Substitutions in a nanobody designed against LsrK

The target was the autoinducer 2 (AI-2) kinase LsrK from Gammaproteobacteria.

Target sequence: MCQCTHQAIKEANIPADAIVGVSSCSMREGIAVYDANQNPIWACANVDARAGQQVTELKALAGGEFEEHVYHQTGQTLALGALARLLWLKQNRPDIYLNIHSISMLSDWVGYKLCGKIAVDPSNAGTTGMLNLKSRQWQPEILAQAGLNPDILSPVFETGTVLGSITEQAAKDTGLCQGTPFVMGGGDVQLGCLGWV

Starting nanobody, numbered sequentially along the chain: QVQLQESGGGLVQAGGSLRLSCAASGNFDIRTAMGWYRQAPGKEREFVAAINYRGEALYADSVKGRFTISRDNAKNTVYLQMNSLKPEDTAVYYCASGGREYWGQGTQVTVSS

Predicted complex (target, then binder):
Amino acid sequence: MCQCTHQAIKEANIPADAIVGVSSCSMREGIAVYDANQNPIWACANVDARAGQQVTELKALAGGEFEEHVYHQTGQTLALGALARLLWLKQNRPDIYLNIHSISMLSDWVGYKLCGKIAVDPSNAGTTGMLNLKSRQWQPEILAQAGLNPDILSPVFETGTVLGSITEQAAKDTGLCQGTPFVMGGGDVQLGCLGWV
Amino acid sequence: QVQLQESGGGLVQAGGSLRLSCAASGNFDIRTAMGWYRQAPGKEREFVAAINYRGEALYADSVKGRFTISRDNAKNTVYLQMNSLKPEDTAVYYCASGGREYWGQGTQVTVSS
């Protein structure tokens, strides 16, 4: 990522200080989990099939109606969502599961590395099956019903919200200017230069 | 650096009880989960129980209802109360922390029939 960012700035033939904001997105989403010190401790792509047994277990909840309830609230099925993968962690890696302090999407990990803050946007977080379609906020009772800890849910900010700014270390690593705003991205939102001077 | 020191192992008759302790010292982060694993001869090390700083505990199915994990955050110490012990519980018991980054030296538990 850092070398690609350096190369893109060079190829655009613009000064780094002409860049007025940055954002991130991912075409292939997944989850990342962090400990209490914001260290990433595990990640899993949405297409990872390891949790098939956990999908079956979740489908049996609420008298066999749990997936229907989740779908009506979130628009997501259990097979691609985060619930089954978190349940897989709880059952197979309780050492990782019990150390989870917060969760984000894979694209949000890029934002964390750039601005030092962990947060999610509703578009990407919606793929988890844990975010309500109407409110565009987490629905913690979905996790609780699955026997999962809802206190791991990261703050939600809408696309276009300034989350923070590029840190000194991220500027050094990427060629971006320290203090450049980092903006919450949507699902298909690309990294962009907002200004030319 | 983190150091983990187990104690409380020994020989006990089937149906008996033991209480294991694990004290963490050094640069230990109190918010890190701690747990117990065990290894019987010729077997892989297996999960027994773990607890996080909020008191959330998980147990292997083979020990549920018989073992209780607890934590004293002021002393950086976790305890494993082992009741209704079976010969199958015979193993070296290891304390672990930091997502299994740090391990103690282990304490032997032997359950005689």

All structures and binding outcomes described here were estimated by computation, and none was measured.

The first candidate carried D29G in the binder's CDR1, and predicted binding was essentially unchanged. The aspartate had formed a hydrogen bond with target N37. Glycine made no consistent contact, and binder R31 also lost its hydrogen bond to N37, so these two bonds seemed to contribute little here. The starting nanobody remained the best design so far.

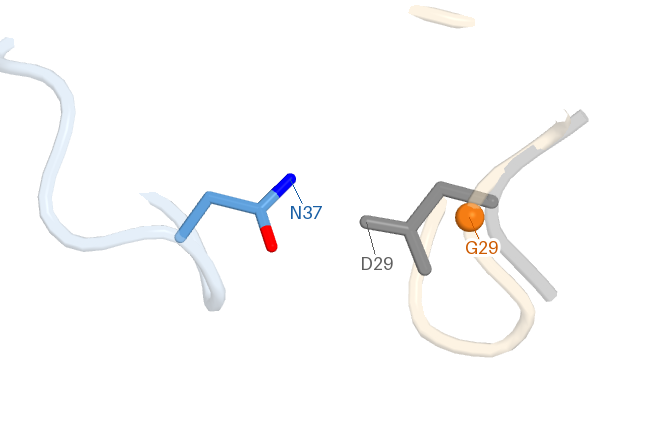
D29G beside target N37, with the old side chain in gray, the new residue in orange and the target in blue. The close-ups each come from a single predicted structure, whose polar contacts are dashed; only those that persist from model to model count as bonds in the text.

The next candidate, A57T in CDR2, was predicted to weaken binding. The alanine had no stable contact with the target, and with threonine the nanobody could not be placed reliably, so the contacts did not explain the loss. The alanine stayed.

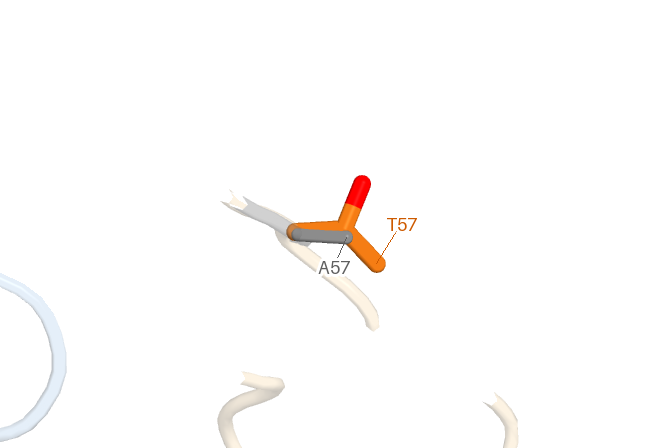
A57T, with no target residue near enough to be drawn.

With T32F in CDR1, the modelled interface improved. Threonine had only grazed target N99, whereas phenylalanine lay against D35 and N37 in a target loop. Even polar residues offer surfaces for a ring to rest on, and this added packing probably outweighed the accompanying loss of the hydrogen bond from binder D29 to target N37. T32F was carried forward in the new best design so far.

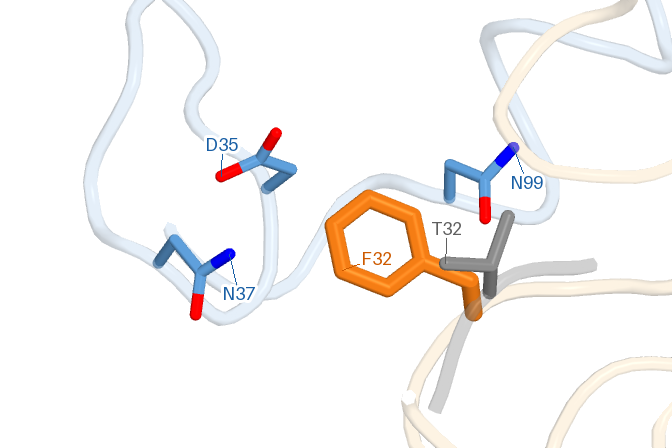
T32F with target residues D35, N37 and N99.

On that background, R54E in CDR2 was predicted to diminish binding sharply. The arginine had rested against target D151, and the glutamate variant had no dependable binding arrangement. A long, positively charged side chain plausibly suited this acidic neighbor, and glutamate offered neither the same reach nor a complementary charge. The substitution was dropped.

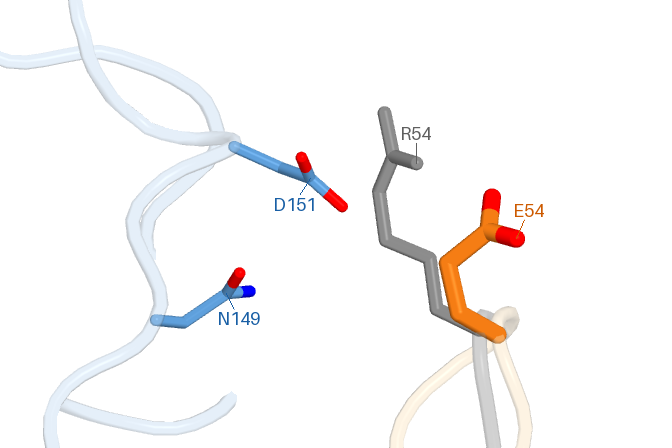
R54E laid onto the earlier design's pose, near target N149 and D151.

Next came A50W, also in CDR2, and the modelled interface deteriorated severely. The alanine's methyl group had just brushed L98, in a target helix. With tryptophan, the geometry of the complex became uncertain. One reading was that the space beside this helix suited a small side chain and that extra bulk disturbed the fit. A50 was retained.

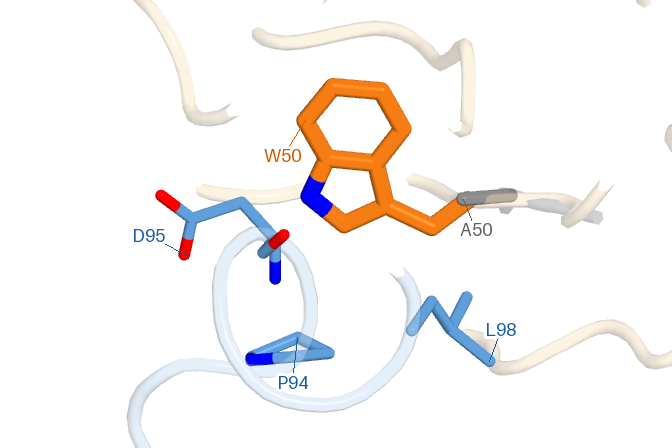
A50W with target residues P94, D95 and L98.

A33F in CDR1 was predicted to weaken binding greatly. Alanine had nestled against target L98 while its backbone formed a hydrogen bond with target N99, and the phenylalanine variant could not be positioned with confidence. A backbone hydrogen bond requires the main chain to come close to the target, which may have left no room for a ring. This candidate was set aside.

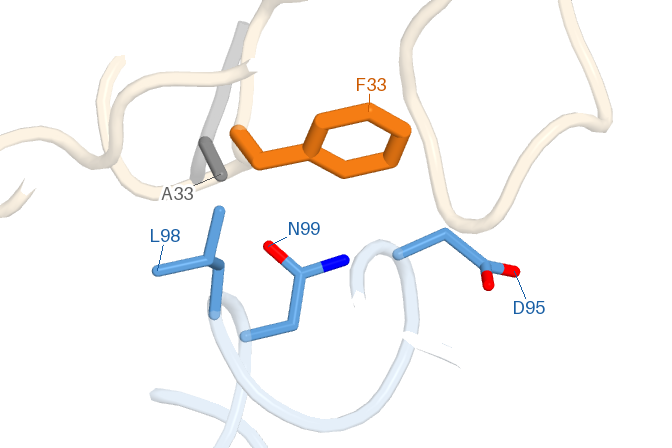
A33F with target residues D95, L98 and N99.

R54N returned to CDR2, and predicted binding fell steeply. In place of the arginine's contact with target D151, there was no trustworthy picture of the complex. Because asparagine is neutral, charge repulsion could not account for both this result and that of glutamate. Losing the arginine's length or positive charge was the likelier common cause, and R54 stayed.

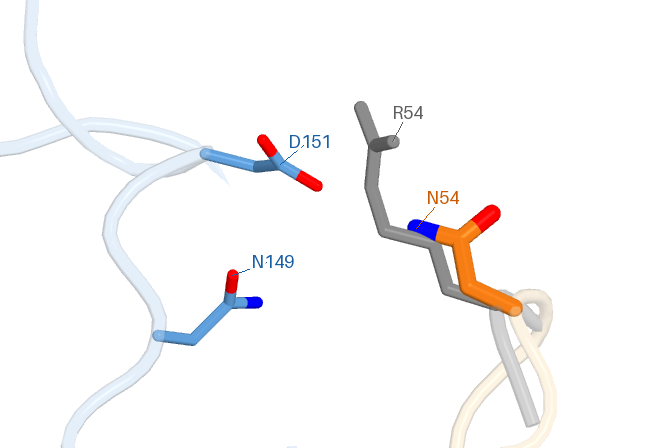
R54N superimposed on the earlier design's pose, near target N149 and D151.

With N52V in CDR2, the modelled interface deteriorated greatly. The asparagine had done two jobs at target L98, lying against the residue and forming a hydrogen bond with its backbone. The valine variant found no well-defined placement. Valine's branched hydrocarbon side chain cannot form a hydrogen bond, which suggested that the polar contact mattered. The substitution was not kept.

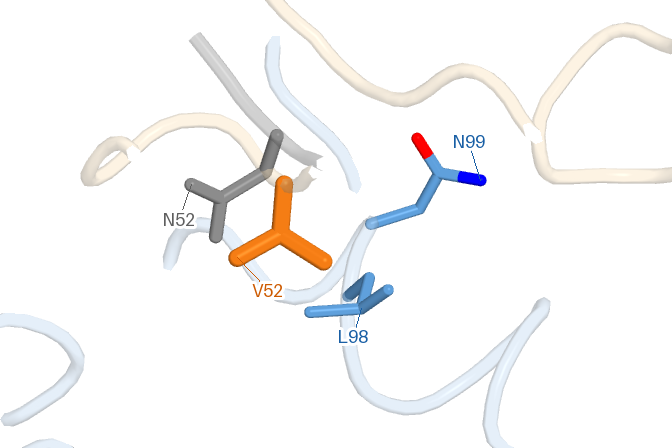
N52V laid onto the earlier design's pose, with target L98 and N99.

The candidate with E56K in CDR2 was predicted to bind far more weakly. Glutamate had leaned on target L98 and formed a hydrogen bond with target N149, while the lysine variant gave no reliable contacts to compare. A carboxylate can accept a hydrogen bond from an amide and a charged lysine side chain cannot, so losing that partner for N149 may have been costly. E56 remained.

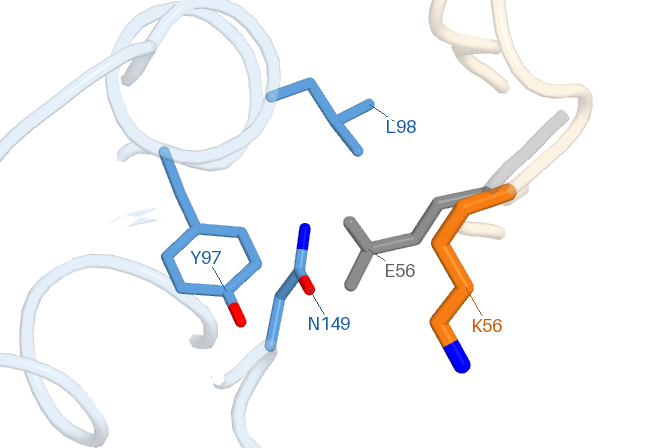
E56K overlaid on the earlier design's pose, with target Y97, L98 and N149.

Y53L in CDR2 was predicted to diminish binding strongly. The tyrosine had made only glancing contact with target H101, yet with leucine the nanobody's position was left in doubt. So light a contact hardly explained so large a loss, although it hinted that a flat aromatic side chain was useful here. The best design so far was unchanged.

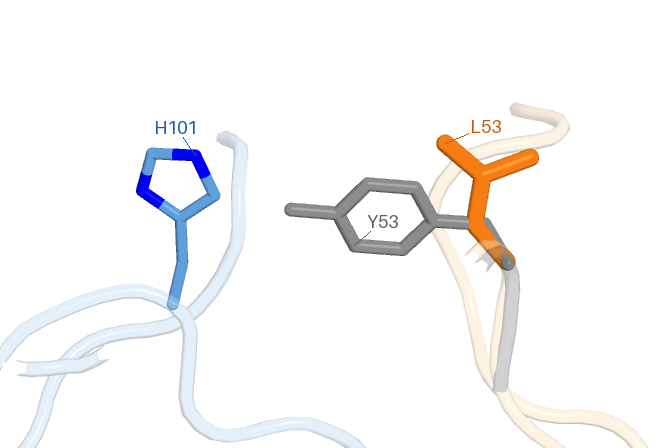
Y53L laid onto the earlier design's pose, beside target H101.

N52M came next, and it was predicted to weaken binding severely. No credible complex emerged to replace the one in which asparagine held target L98. Methionine is flexible and usually a good neighbor for leucine, but like valine it lacks the amide that had bonded to the target backbone. Hydrophobic character alone was apparently insufficient, and N52 was retained.

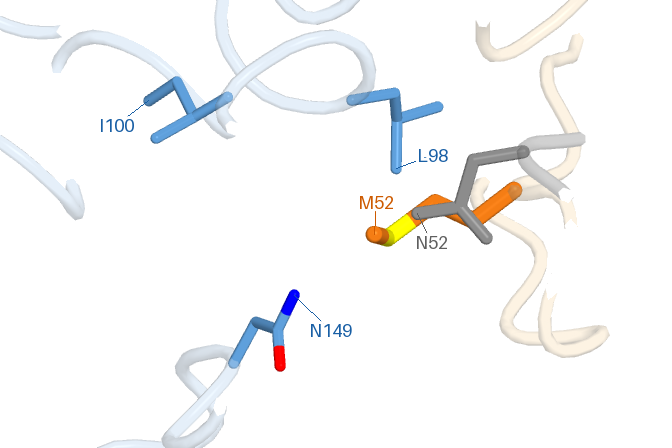
N52M with target residues L98, I100 and N149.

With E56W, the modelled interface deteriorated, though less than it had with lysine. The glutamate's contacts with target L98 and N149 gave way to an uncertain arrangement. Tryptophan offers ample packing surface but no comparable hydrogen bond acceptor, so both substitutions were consistent with a preference for an acceptor facing N149. The glutamate stayed.

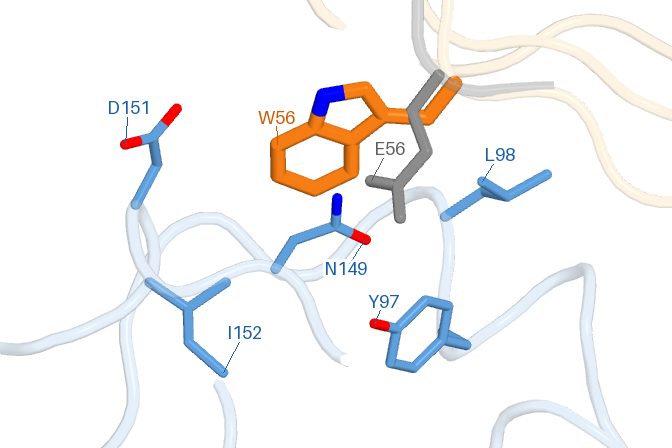
E56W with target residues Y97, L98, N149, D151 and I152.

L58R in CDR2 brought a large drop in predicted binding. Leucine had lain across target K90, P94 and L98, and the arginine variant could not be reliably seated. Proline, leucine and the hydrocarbon stem of lysine can form a largely nonpolar patch, probably a poor home for a charged group, especially one sharing the charge of K90. L58 was kept.

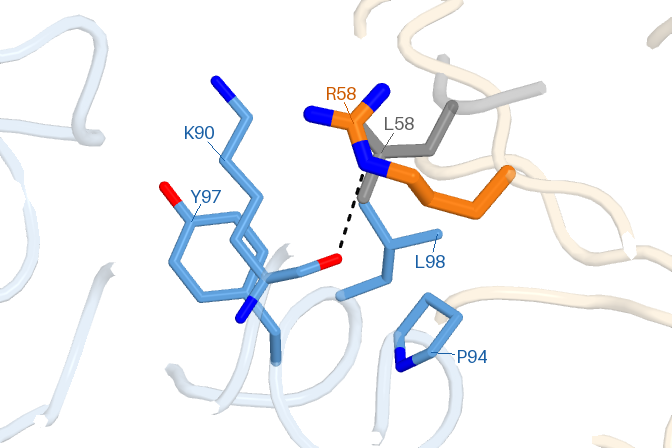
L58R with target residues K90, P94, Y97 and L98.

For N52K, the prediction was much weaker binding. The asparagine's close fit with target L98 was again replaced by a poorly defined complex. Lysine can donate hydrogen bonds, but it does so from the charged tip of a much longer chain. Together, the three substitutions suggested that this site needed a short, neutral polar group at a particular distance from the target backbone. The asparagine remained.

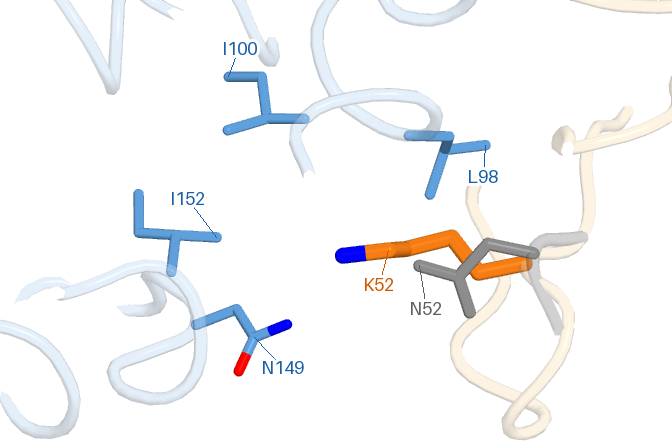
N52K superimposed on the earlier design's pose, with target L98, I100, N149 and I152.

Y53W was predicted to boost binding substantially. Where tyrosine had merely skimmed target H101, tryptophan settled against both N99 and H101. Elsewhere, binder F32 gained a contact with target A36. The broader indole ring probably covered surface that tyrosine could not, an interpretation that also fitted the poor showing of the smaller leucine. Y53W joined T32F in the best design so far.

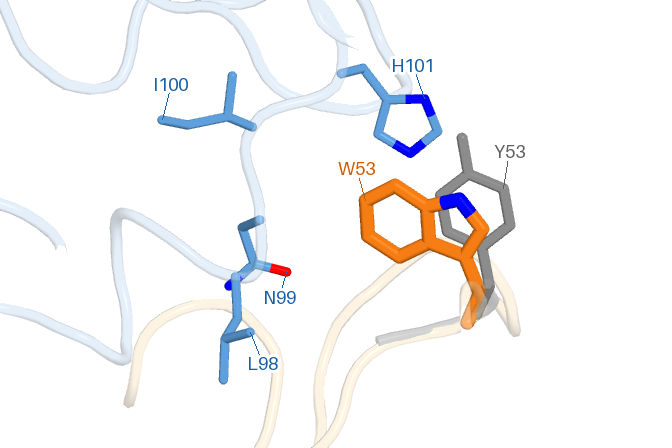
Y53W with target residues L98, N99, I100 and H101.

Added to that design, A50L was predicted to weaken binding. Alanine had scarcely reached target L98, whereas leucine pressed against P94, D95 and L98, so the added contacts did not themselves explain the result. As with tryptophan at this position, the larger side chain may have crowded the helix, and it may also have shielded the charged D95 from water. The alanine was kept.

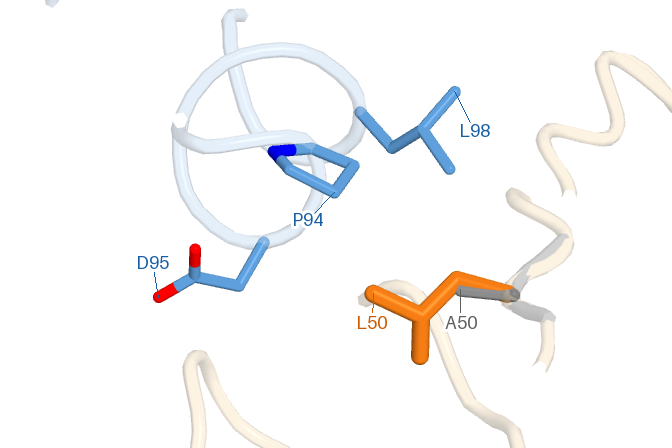
A50L with target residues P94, D95 and L98.

With R54W, the modelled interface deteriorated sharply. In the best design so far, the arginine now formed a hydrogen bond with the backbone of target I100, and the tryptophan variant had no convincing placement. Although the arginine's partner had changed, acidic, neutral polar and aromatic replacements had all fared badly. That pointed to a preference for a long, flexible, positively charged donor, and R54 stayed.

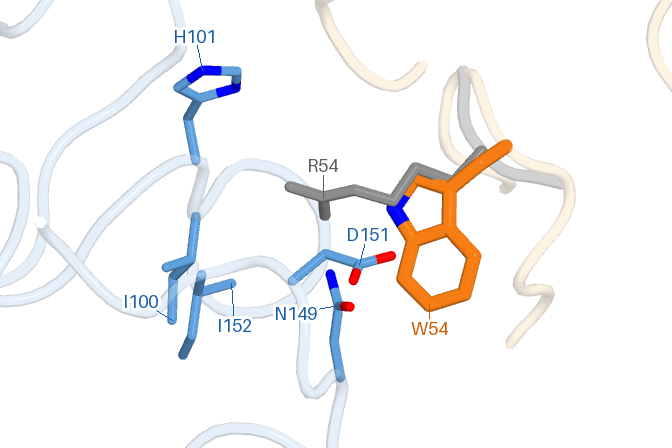
R54W with target residues I100, H101, N149, D151 and I152.

F32Y in CDR1 left predicted binding about where it was. Phenylalanine had rested on target D35, A36 and N37. Tyrosine kept the packing against D35 and A36 and formed hydrogen bonds with D35 and N37. Such bonds replace ones that polar groups already make with water, which may be why they brought no clear gain. Phenylalanine was retained.

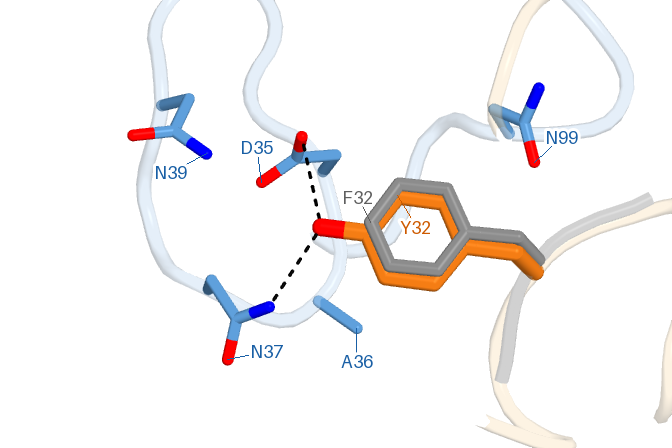
F32Y with target residues D35, A36, N37, N39 and N99.

The best design overall therefore carried T32F and Y53W. Its interface was modelled with confidence, and it was predicted to bind much more strongly than the starting nanobody.

Final sequence: QVQLQESGGGLVQAGGSLRLSCAASGNFDIRFAMGWYRQAPGKEREFVAAINWRGEALYADSVKGRFTISRDNAKNTVYLQMNSLKPEDTAVYYCASGGREYWGQGTQVTVSS

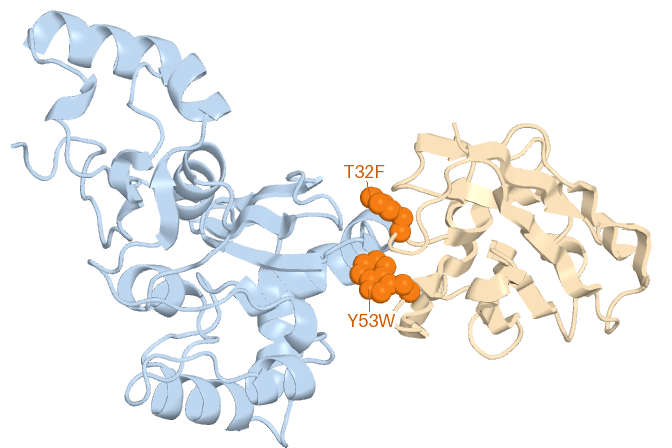
The whole final complex, with the target in pale blue, the binder in pale orange and the side chains that differ from the start as orange spheres.

So what did this target want from a binder? The predictions favored a close fit around its helical residues P94 and L98. Binder A33, N52 and L58 gathered around L98, while L58 and the framework residue F47 covered P94. Here the preferred side chains were small at binder positions 33 and 50, a short amide at 52 and a nonpolar one at 58.

Around that center, the predictions favored aromatic rings and well-placed polar groups. Phenylalanine or tyrosine at binder position 32 covered the target loop from D35 to N37, and tryptophan at 53 lay against target N99 and H101. Binder R54 bonded to the backbone of target I100, and binder E56 to target N149. Binder R31 also formed hydrogen bonds with target A36, N37 and H101, and binder R100 made a salt bridge with target D95 despite the nearby positive charge of target R93, although neither R31, R100 nor F47 was tested by substitution.

The predictions argued against adding bulk at binder positions 33 or 50, replacing N52, R54 or E56, and introducing leucine at 53, threonine at 57 or arginine at 58. They favored preserving the snug center and its hydrogen bonds, and extending aromatic surface at 32 and 53, where the original side chains had only just reached the target.